The target is the Doc toxin (death on curing protein) from Sphingomonadaceae.

Target sequence: MRIVQWTDPAKADLARIDEDLAAADTDYADRVGAAAIASGRFLADWLGAGPPIDADPTVHKWPVKATPYLLLYRVIDDTPHILRVRHAHEDWASDF

Starting nanobody, numbered sequentially along the chain: DVQLVESGGGSVQAGGSLRLSCAASGKTSSLEIMGWFRQAPGKEREGVAAGDVSNGKRYYADSVKGRFTVSLDNAENTVYLQMNSLKPEDTALYYCAAMLNDLRVKDPDSIFDYWGQGTQVTVSS

Structure prediction before any mutation:
């Protein structure tokens, strides 16, 4: 099975999202985290599924299913590297 | 729950064609992606092709681009895999899989929630 690499910033993003969501609904927070991880597994099956972002064509975006969050990732050695997990309505592109 | 039934597998000479079908039944209103995976003996299961029901996007493994086409019939909740220019390397058990548009994740190793039993494709040289 192809490996998915989660960078330290992406892990920190997940932790922040979990903390923020869990304040209101721990069950929803857990489900969002599980969906993010499963969405990363989808990218391991189809590496080029996400379109490139305008700011850096080596970075791709992919929605976390049934949530307003995006995975920002790069493909390195046939492995998706999850760079960030950001809300689609944030100014995430400025970080690239 | 969703049930998936594959059909259309068989044996064919290299260069030939086959068309696989997968019919989904049950609680299909949340279907978002239907796709095809394959597993050859002694190898890991790999993604082949998938289609997004809601926006029409299609995804393909590099090894099958230009030869295989995935299509969806939303009225029948059926996904098809048209396989052309078949090679012996395409020999495998082919599985249909479905992803629902909800936050339930049944398998931590896959976003696909439901799987068929598989249909064998054998390509002889």
């Amino acid at each position: 099975m192809r490996i998915v690499q989660w960078t330290d910033p992406a892990k920190a993003d997940l932790a922040r999202i979990d903390e923020d969501l869990a304040a209101a609904d721990t069950d929803y927070a857990d489900r969002v985290g599980a969906a993010a991880i499963a969405s990363g597994r989808f990218l391991a099956d189809w590496l080029g599924a996400g379109p490139p972002i305008d700011a850096d064509p080596t970075v791709h975006k992919w929605p976390v299913k049934a949530t307003p969050y995006l995975l920002l990732y790069r493909v390195i050695d046939d492995t998706p590297h999850i760079l960030r997990v950001r809300h689609a309505h944030e100014d995430w592109a400025s970080d690239f | 729950d969703v049930q998936l039934v594959e059909s259309g597998g068989g044996s064919v000479q290299a260069g030939g064609s086959l068309r696989l079908s997968c019919a989904a039944s049950g609680k299909t209103s949340s279907l978002e992606i239907m796709g095809w995976f394959r597993q050859a003996p002694g190898k890991e299961r790999e993604g082949v092709a998938a289609g997004d029901v809601s926006n029409g996007k299609r995804y393909y493994a590099d090894s099958v681009k230009g030869r295989f086409t995935v299509s969806l019939d939303n009225a029948e909740n059926t996904v098809y895999l048209q396989m052309n220019s078949l090679k012996p390397e395409d020999t495998a058990l082919y599985y249909c899989a479905a992803m629902l548009n909800d936050l339930r994740v049944k398998d931590p190793d896959s976003i696909f929630d439901y799987w068929g039993q598989g249909t064998q494709v054998t390509v002889s040289s």

All structures and binding effects described here come from computation, and none has been measured.

The first design makes two replacements in the binder, Y59→R in CDR2 and N101→F in CDR3, and is a far poorer predicted binder than the start. Y59 lies against the target's F42, W46, A49 and W62, a largely aromatic patch that plausibly suits a ring better than a charged chain. N101 only grazes target A66. The variant cannot be placed reliably on the target, and either change could be responsible.

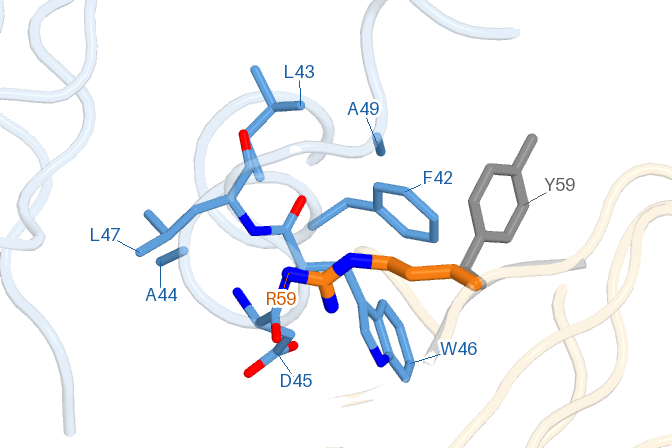
Y59→R overlaid on the earlier pose near target F42, W46 and A49, with the old side chain gray, the new one orange and target residues blue. The close-ups each come from a single predicted structure, whose polar contacts are dashed; some don't hold up in repeat predictions, and the text doesn't count them.

The CDR3 pair D102→Q and L103→Y also scores far below the start. D102 sits at the fringe of the target's K65 and A66, while L103 nestles among target Y28, R31 and A66. Tyrosine may be too bulky there, but the new binding mode is too uncertain to tell.

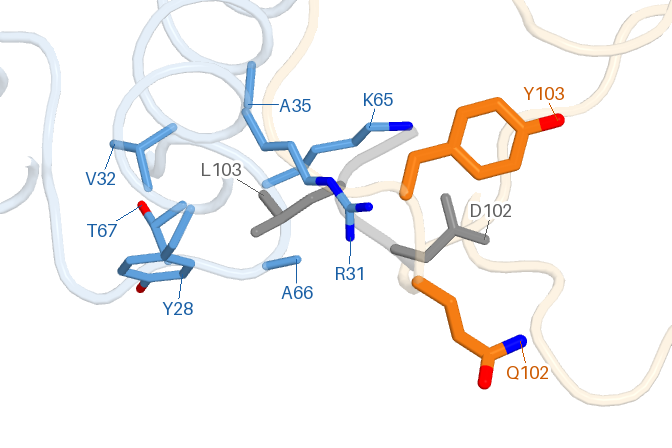
D102→Q and L103→Y on the earlier pose, near target Y28, R31, K65 and A66.

Combining D102→I with D113→N is predicted to be strongly deleterious. D113, in CDR3, forms a salt bridge with the target's K65, and this design removes two negative charges near that lysine. Lost attraction is a possible explanation, though no dependable complex emerges.

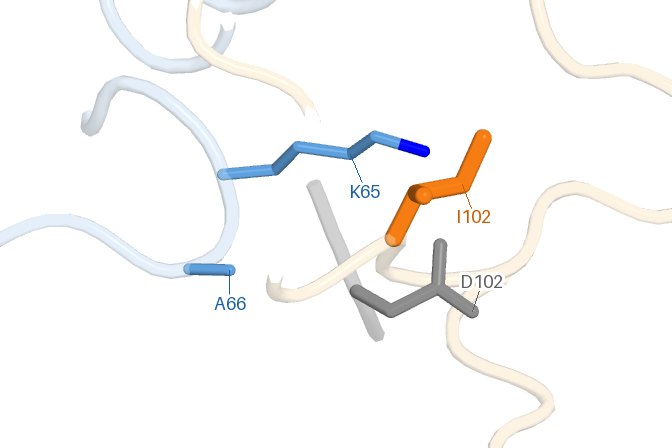
D102→I on the earlier pose, beside target K65 and A66.

For L103→M with V105→W, the predicted effect is large and negative, again without a trustworthy pose. V105 in CDR3 rests on the target's helical A34, A35 and A38. Alanines let a partner come close to a helix, so tryptophan could push the loop away, although the methionine may contribute too.

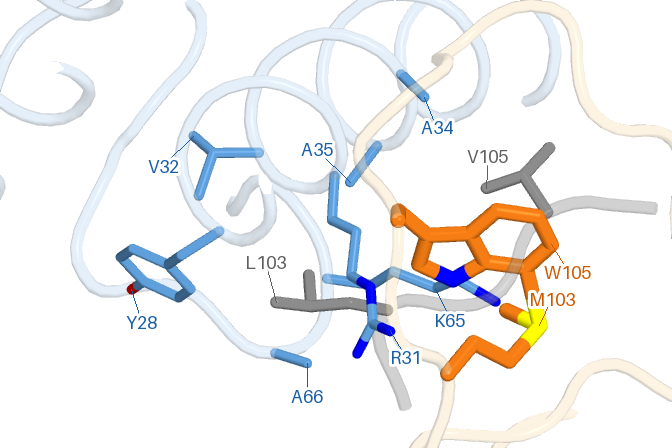
L103→M and V105→W on the earlier pose, near target R31, A34, A35 and A66.

The single CDR3 replacement M99→E gives a much poorer predicted binder. M99 leans against the target's K65, and glutamate might seem a natural partner for lysine, yet the variant finds no convincing position. Methionine may instead serve as nonpolar cover for the lysine's long hydrocarbon stem.

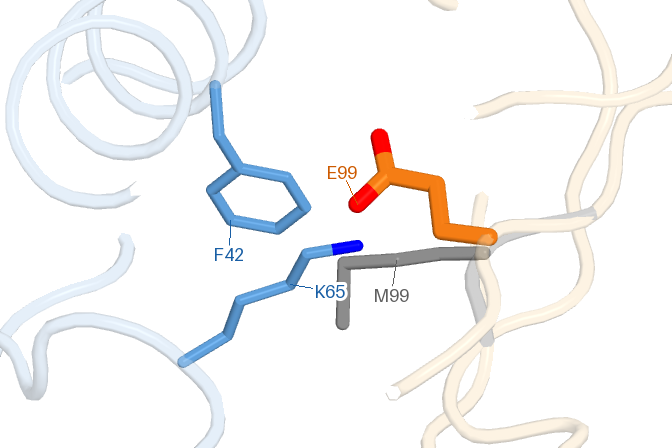
M99→E on the earlier pose, with target F42 and K65.

M99→D together with I111→V scores far below the start. I111 in CDR3 contacts the target's A38, S39, F42 and K65, and valine shortens it by one carbon. The complex is again unresolved. Since an acid at 99 was damaging alone, aspartate is the likelier cause.

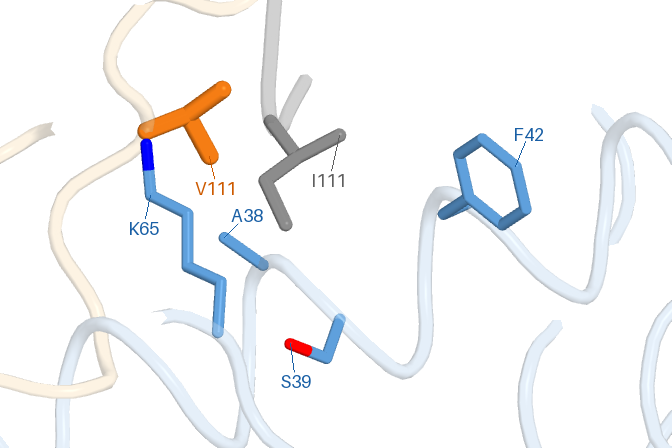
I111→V on the earlier pose, among target A38, S39, F42 and K65.

D102→A with F112→N is predicted to be highly deleterious. F112 in CDR3 meets the target's F42 and W46, and a small polar amide is a poor substitute for a ring against these aromatics. With two changes and no reliable structure, that explanation remains tentative.

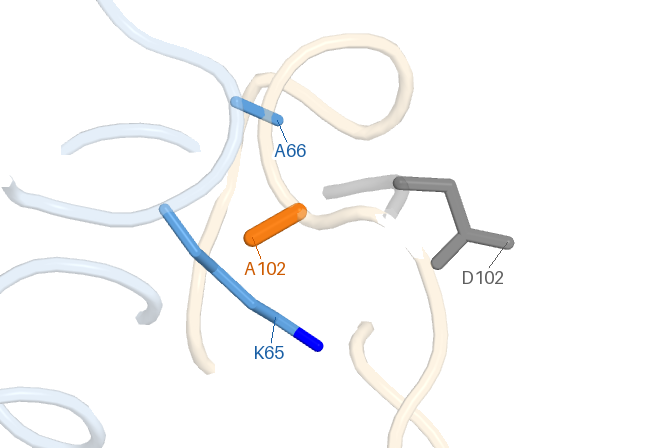
D102→A on the earlier pose, next to target K65 and A66.

R104→P, in CDR3, yields a far better predicted binder. The arginine only brushes the target's K65, whereas proline settles against target R31. Binder N101 also gains contact with target A66 and a hydrogen bond to its backbone, although L103 lets go of target Y28 and V105 of target A34. Proline may stiffen the loop in a useful shape, and it removes a positive charge from a positively charged neighborhood. This becomes the working design.

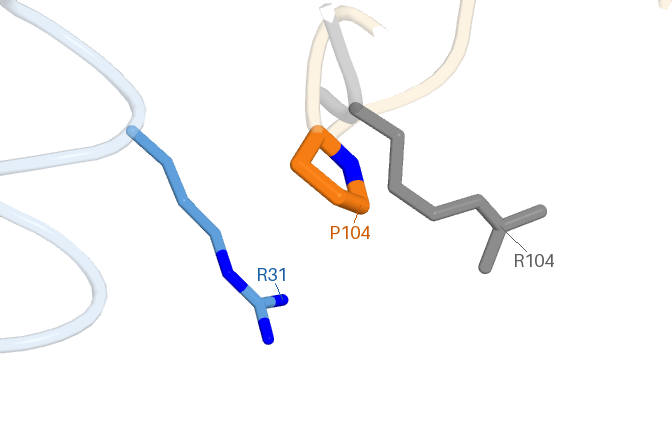
R104→P beside target R31.

K57→L in CDR2 is predicted to be neutral. The lysine is at the edge of the target's P51, and leucine finds no lasting partner. Contacts shift elsewhere, with binder I33 moving from target F42 to W62, but there is no net benefit and K57 stays.

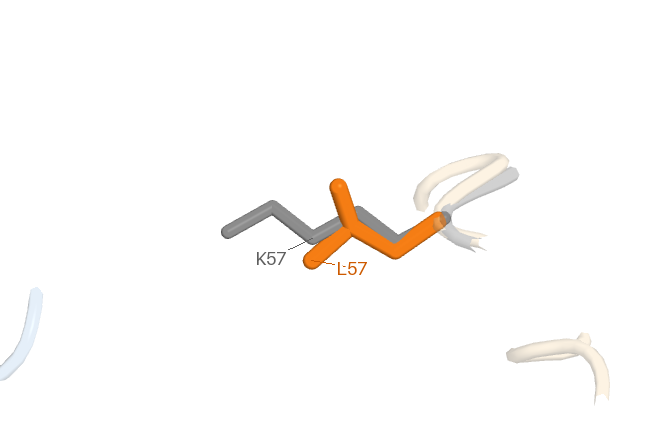
K57→L with the old binder laid onto the new pose, and no target residue near enough to draw.

D109→E plus D113→G, both in CDR3, scores far below the working design. Either acid at 109 only skims the target's R41. Glycine gives up the salt bridge to target K65, and N101 loses its hold on target A66. The missing charge and a more flexible backbone could both matter, but the replacement at 109 cannot be cleared.

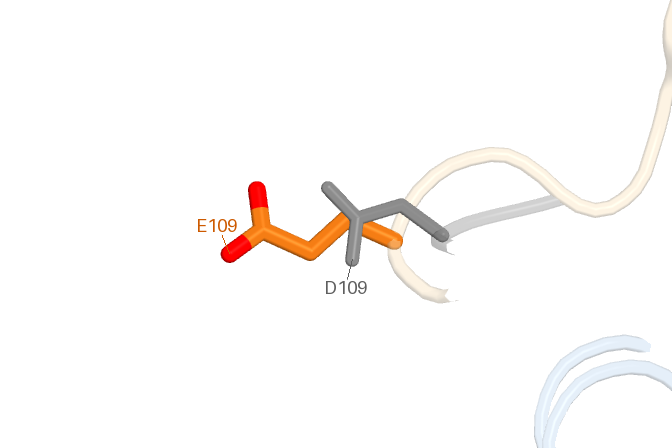
D109→E, with no target residue close enough to appear.

Introducing two tyrosines, I33→Y in CDR1 and A50→Y in CDR2, has a strongly negative predicted effect. Y50 still meets the target's W46, as alanine did, but Y33 loses isoleucine's contact with target F42 and only just reaches target W62. Binder Y59 also comes away from F42 and W46, suggesting that the extra rings crowd an already occupied patch.

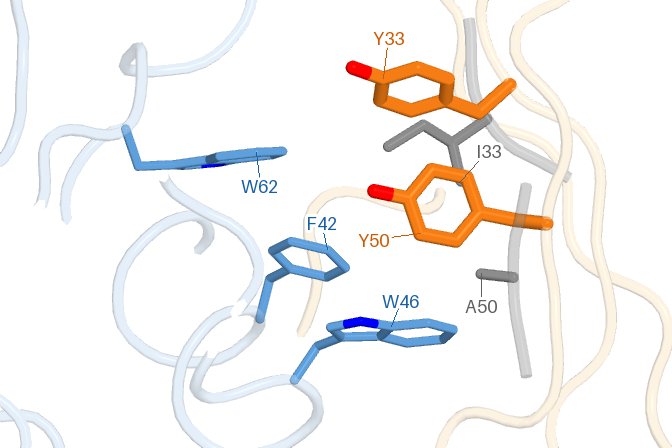
I33→Y and A50→Y around target F42, W46 and W62.

I111→L scores about level with the working design. Leucine touches the same target residues, A38, S39, F42 and K65. A backbone hydrogen bond to K65 disappears while binder V105 regains target A34. The site seems to tolerate a differently branched aliphatic chain, and the replacement is not kept.

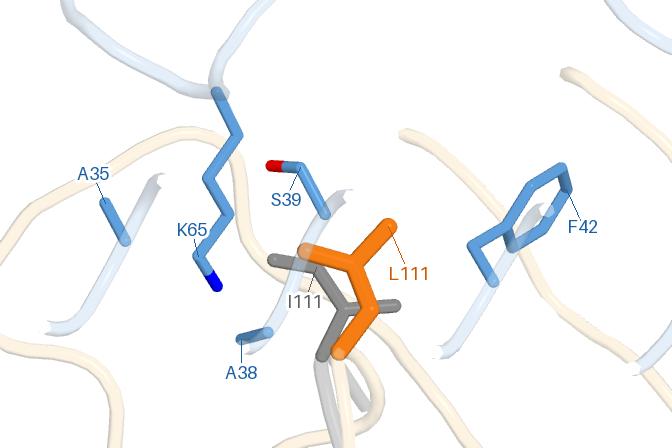
I111→L among target A35, A38, S39, F42 and K65.

With D109→N and F112→I, the nanobody is a much poorer predicted binder. N109 makes closer contact with the target's R41 but has no charge to pair with it. I112 keeps target F42 and loses W46, while binder I33 and Y59 both leave F42. Hydrophobicity alone may not replace phenylalanine's broad ring, though the two changes are not separated.

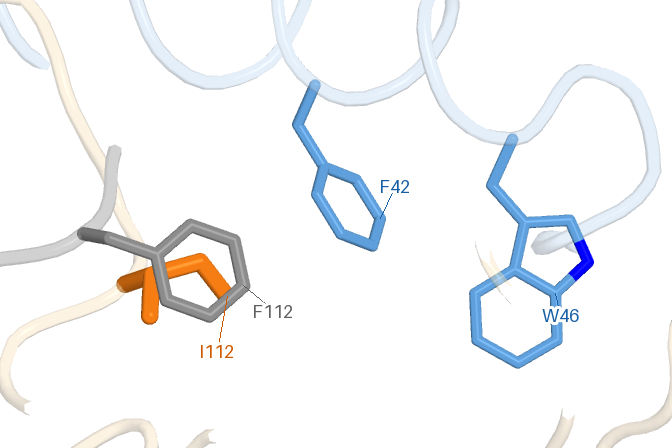
F112→I facing target F42 and W46.

The CDR3 replacements D107→N and I111→V are together predicted to be beneficial. N107 lightly touches the target's A38, where aspartate had no stable contact. V111 preserves all of isoleucine's partners and the backbone hydrogen bond to target K65. Binder V105 trades target A38 for A34 and K65, and N101 loses its hydrogen bond to target A66. The loop may be settling into a better fit, and both replacements enter the working design.

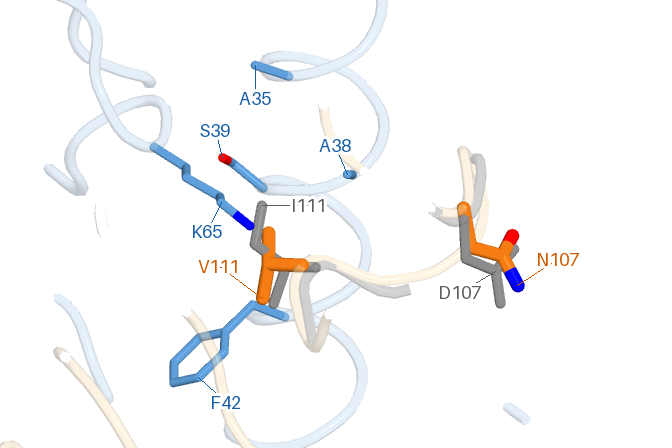
D107→N and I111→V, with target A35, A38, S39, F42 and K65.

Y59→H with D102→E scores below the new working design. Histidine keeps the target's W46 and A49 but no longer reaches F42 or W62. E102 gains a backbone hydrogen bond to target K65, and N101 recovers its bond to target A66. These gains may be too little to offset a smaller, more polar ring on the aromatic patch.

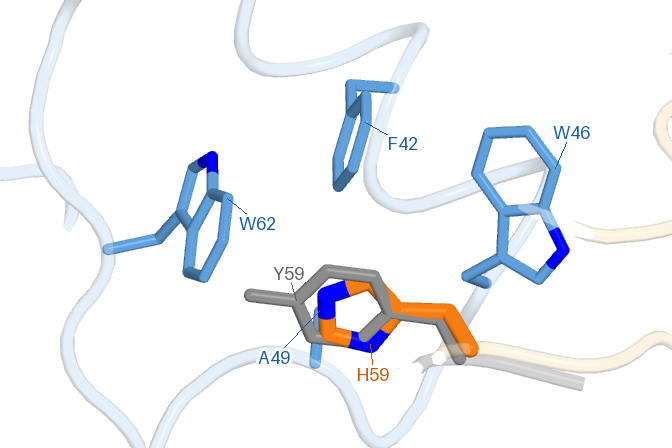
Y59→H with target F42, W46, A49 and W62.

The predicted effect of M99→N with D109→E is strongly negative. N99 still contacts the target's K65, E109 only grazes target R2 and R41, and binder V111 loses target S39. These modest shifts do not explain so large a drop. The result does fit a preference for a nonpolar residue at 99, but E109 has now appeared in two much poorer designs as well.

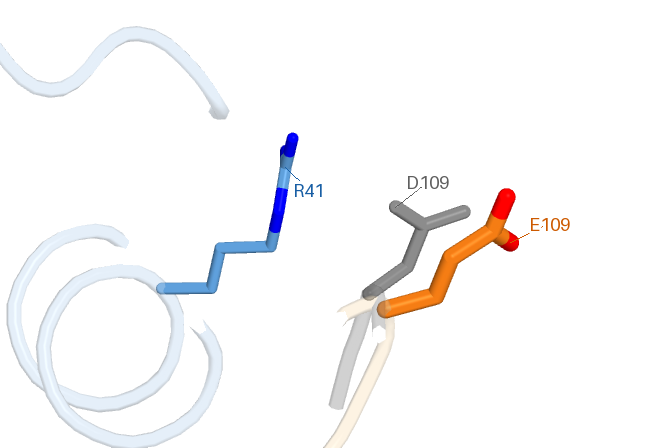
D109→E near target R41.

V111→I with D113→Q is predicted to be neutral. The restored isoleucine contacts only the target's A38 and F42, and Q113 loses the salt bridge to target K65. However, binder E32 and D52 now form salt bridges with that lysine. This apparent compensation suggests that K65 benefits from an acidic partner, which need not be D113. The working design is unchanged.

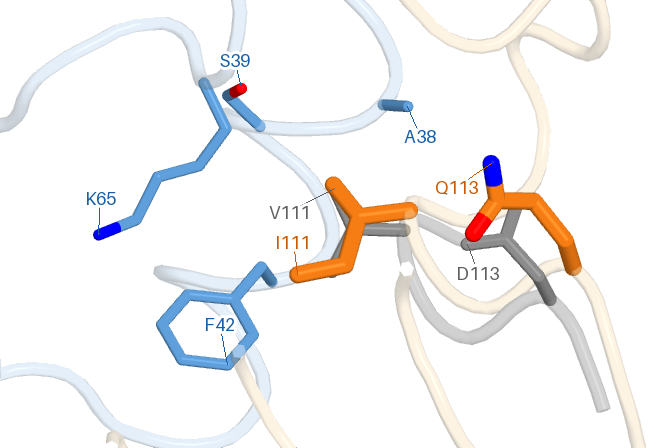
V111→I and D113→Q, with target A38, S39, F42 and K65.

N101→Q with S110→T, both in CDR3, gives a better predicted binder. Each adds one carbon, and the positions remain marginal to the target's A66 and A38, respectively. Elsewhere, the backbones of binder G47 and L103 gain hydrogen bonds to target D45 and K65, while Y59 loses target W62 and L103 loses target R31. The direct contacts do not account for the gain, which may reflect a change in loop shape. Both replacements are kept.

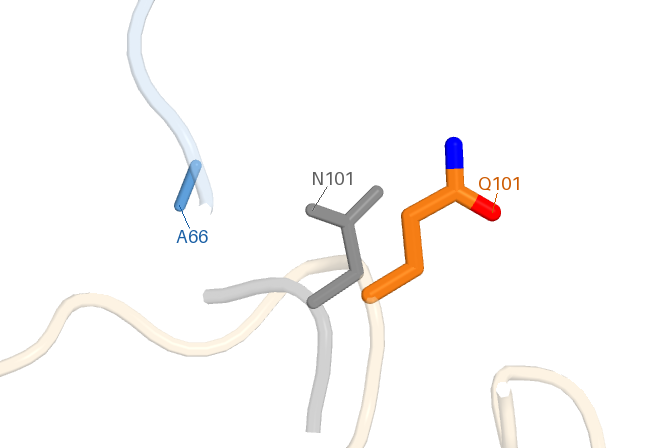
N101→Q beside target A66.

This is the best design overall, carrying N101→Q, R104→P, D107→N, S110→T and I111→V. It is a far better predicted binder than the start, and its interface is modelled with confidence.

Final sequence: DVQLVESGGGSVQAGGSLRLSCAASGKTSSLEIMGWFRQAPGKEREGVAAGDVSNGKRYYADSVKGRFTVSLDNAENTVYLQMNSLKPEDTALYYCAAMLQDLPVKNPDTVFDYWGQGTQVTVSS

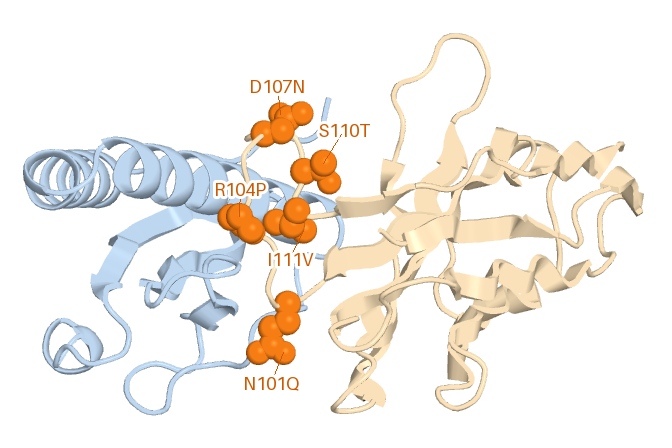
The final complex, with the target pale blue, the binder pale orange and the replaced side chains as orange spheres.

The predictions favor a binder that covers the target's F42 and W46 with aromatic rings at 59 and 112, supported by I33, F37 and the small A50. Along the target helix from R31 to S39, they favor compact side chains: P104, V105, P108 and an aliphatic residue at 111. Proline at 104 is the only replacement whose predicted benefit is shown in isolation.

The target's K65 is the other anchor. The favored arrangement surrounds it with nonpolar M99, V105 and V111, backbone hydrogen bonds from positions 100, 103 and 111, and a nearby acid, here D113. Aspartate is also worth keeping at 109, where it forms a salt bridge with target R41 in the final model.

The clearest thing to avoid is an acid at 99. Paired replacements give less certain warnings against bulky rings at 33, 50, 103 and 105, against giving up Y59 or F112, and against changing D102 or D109.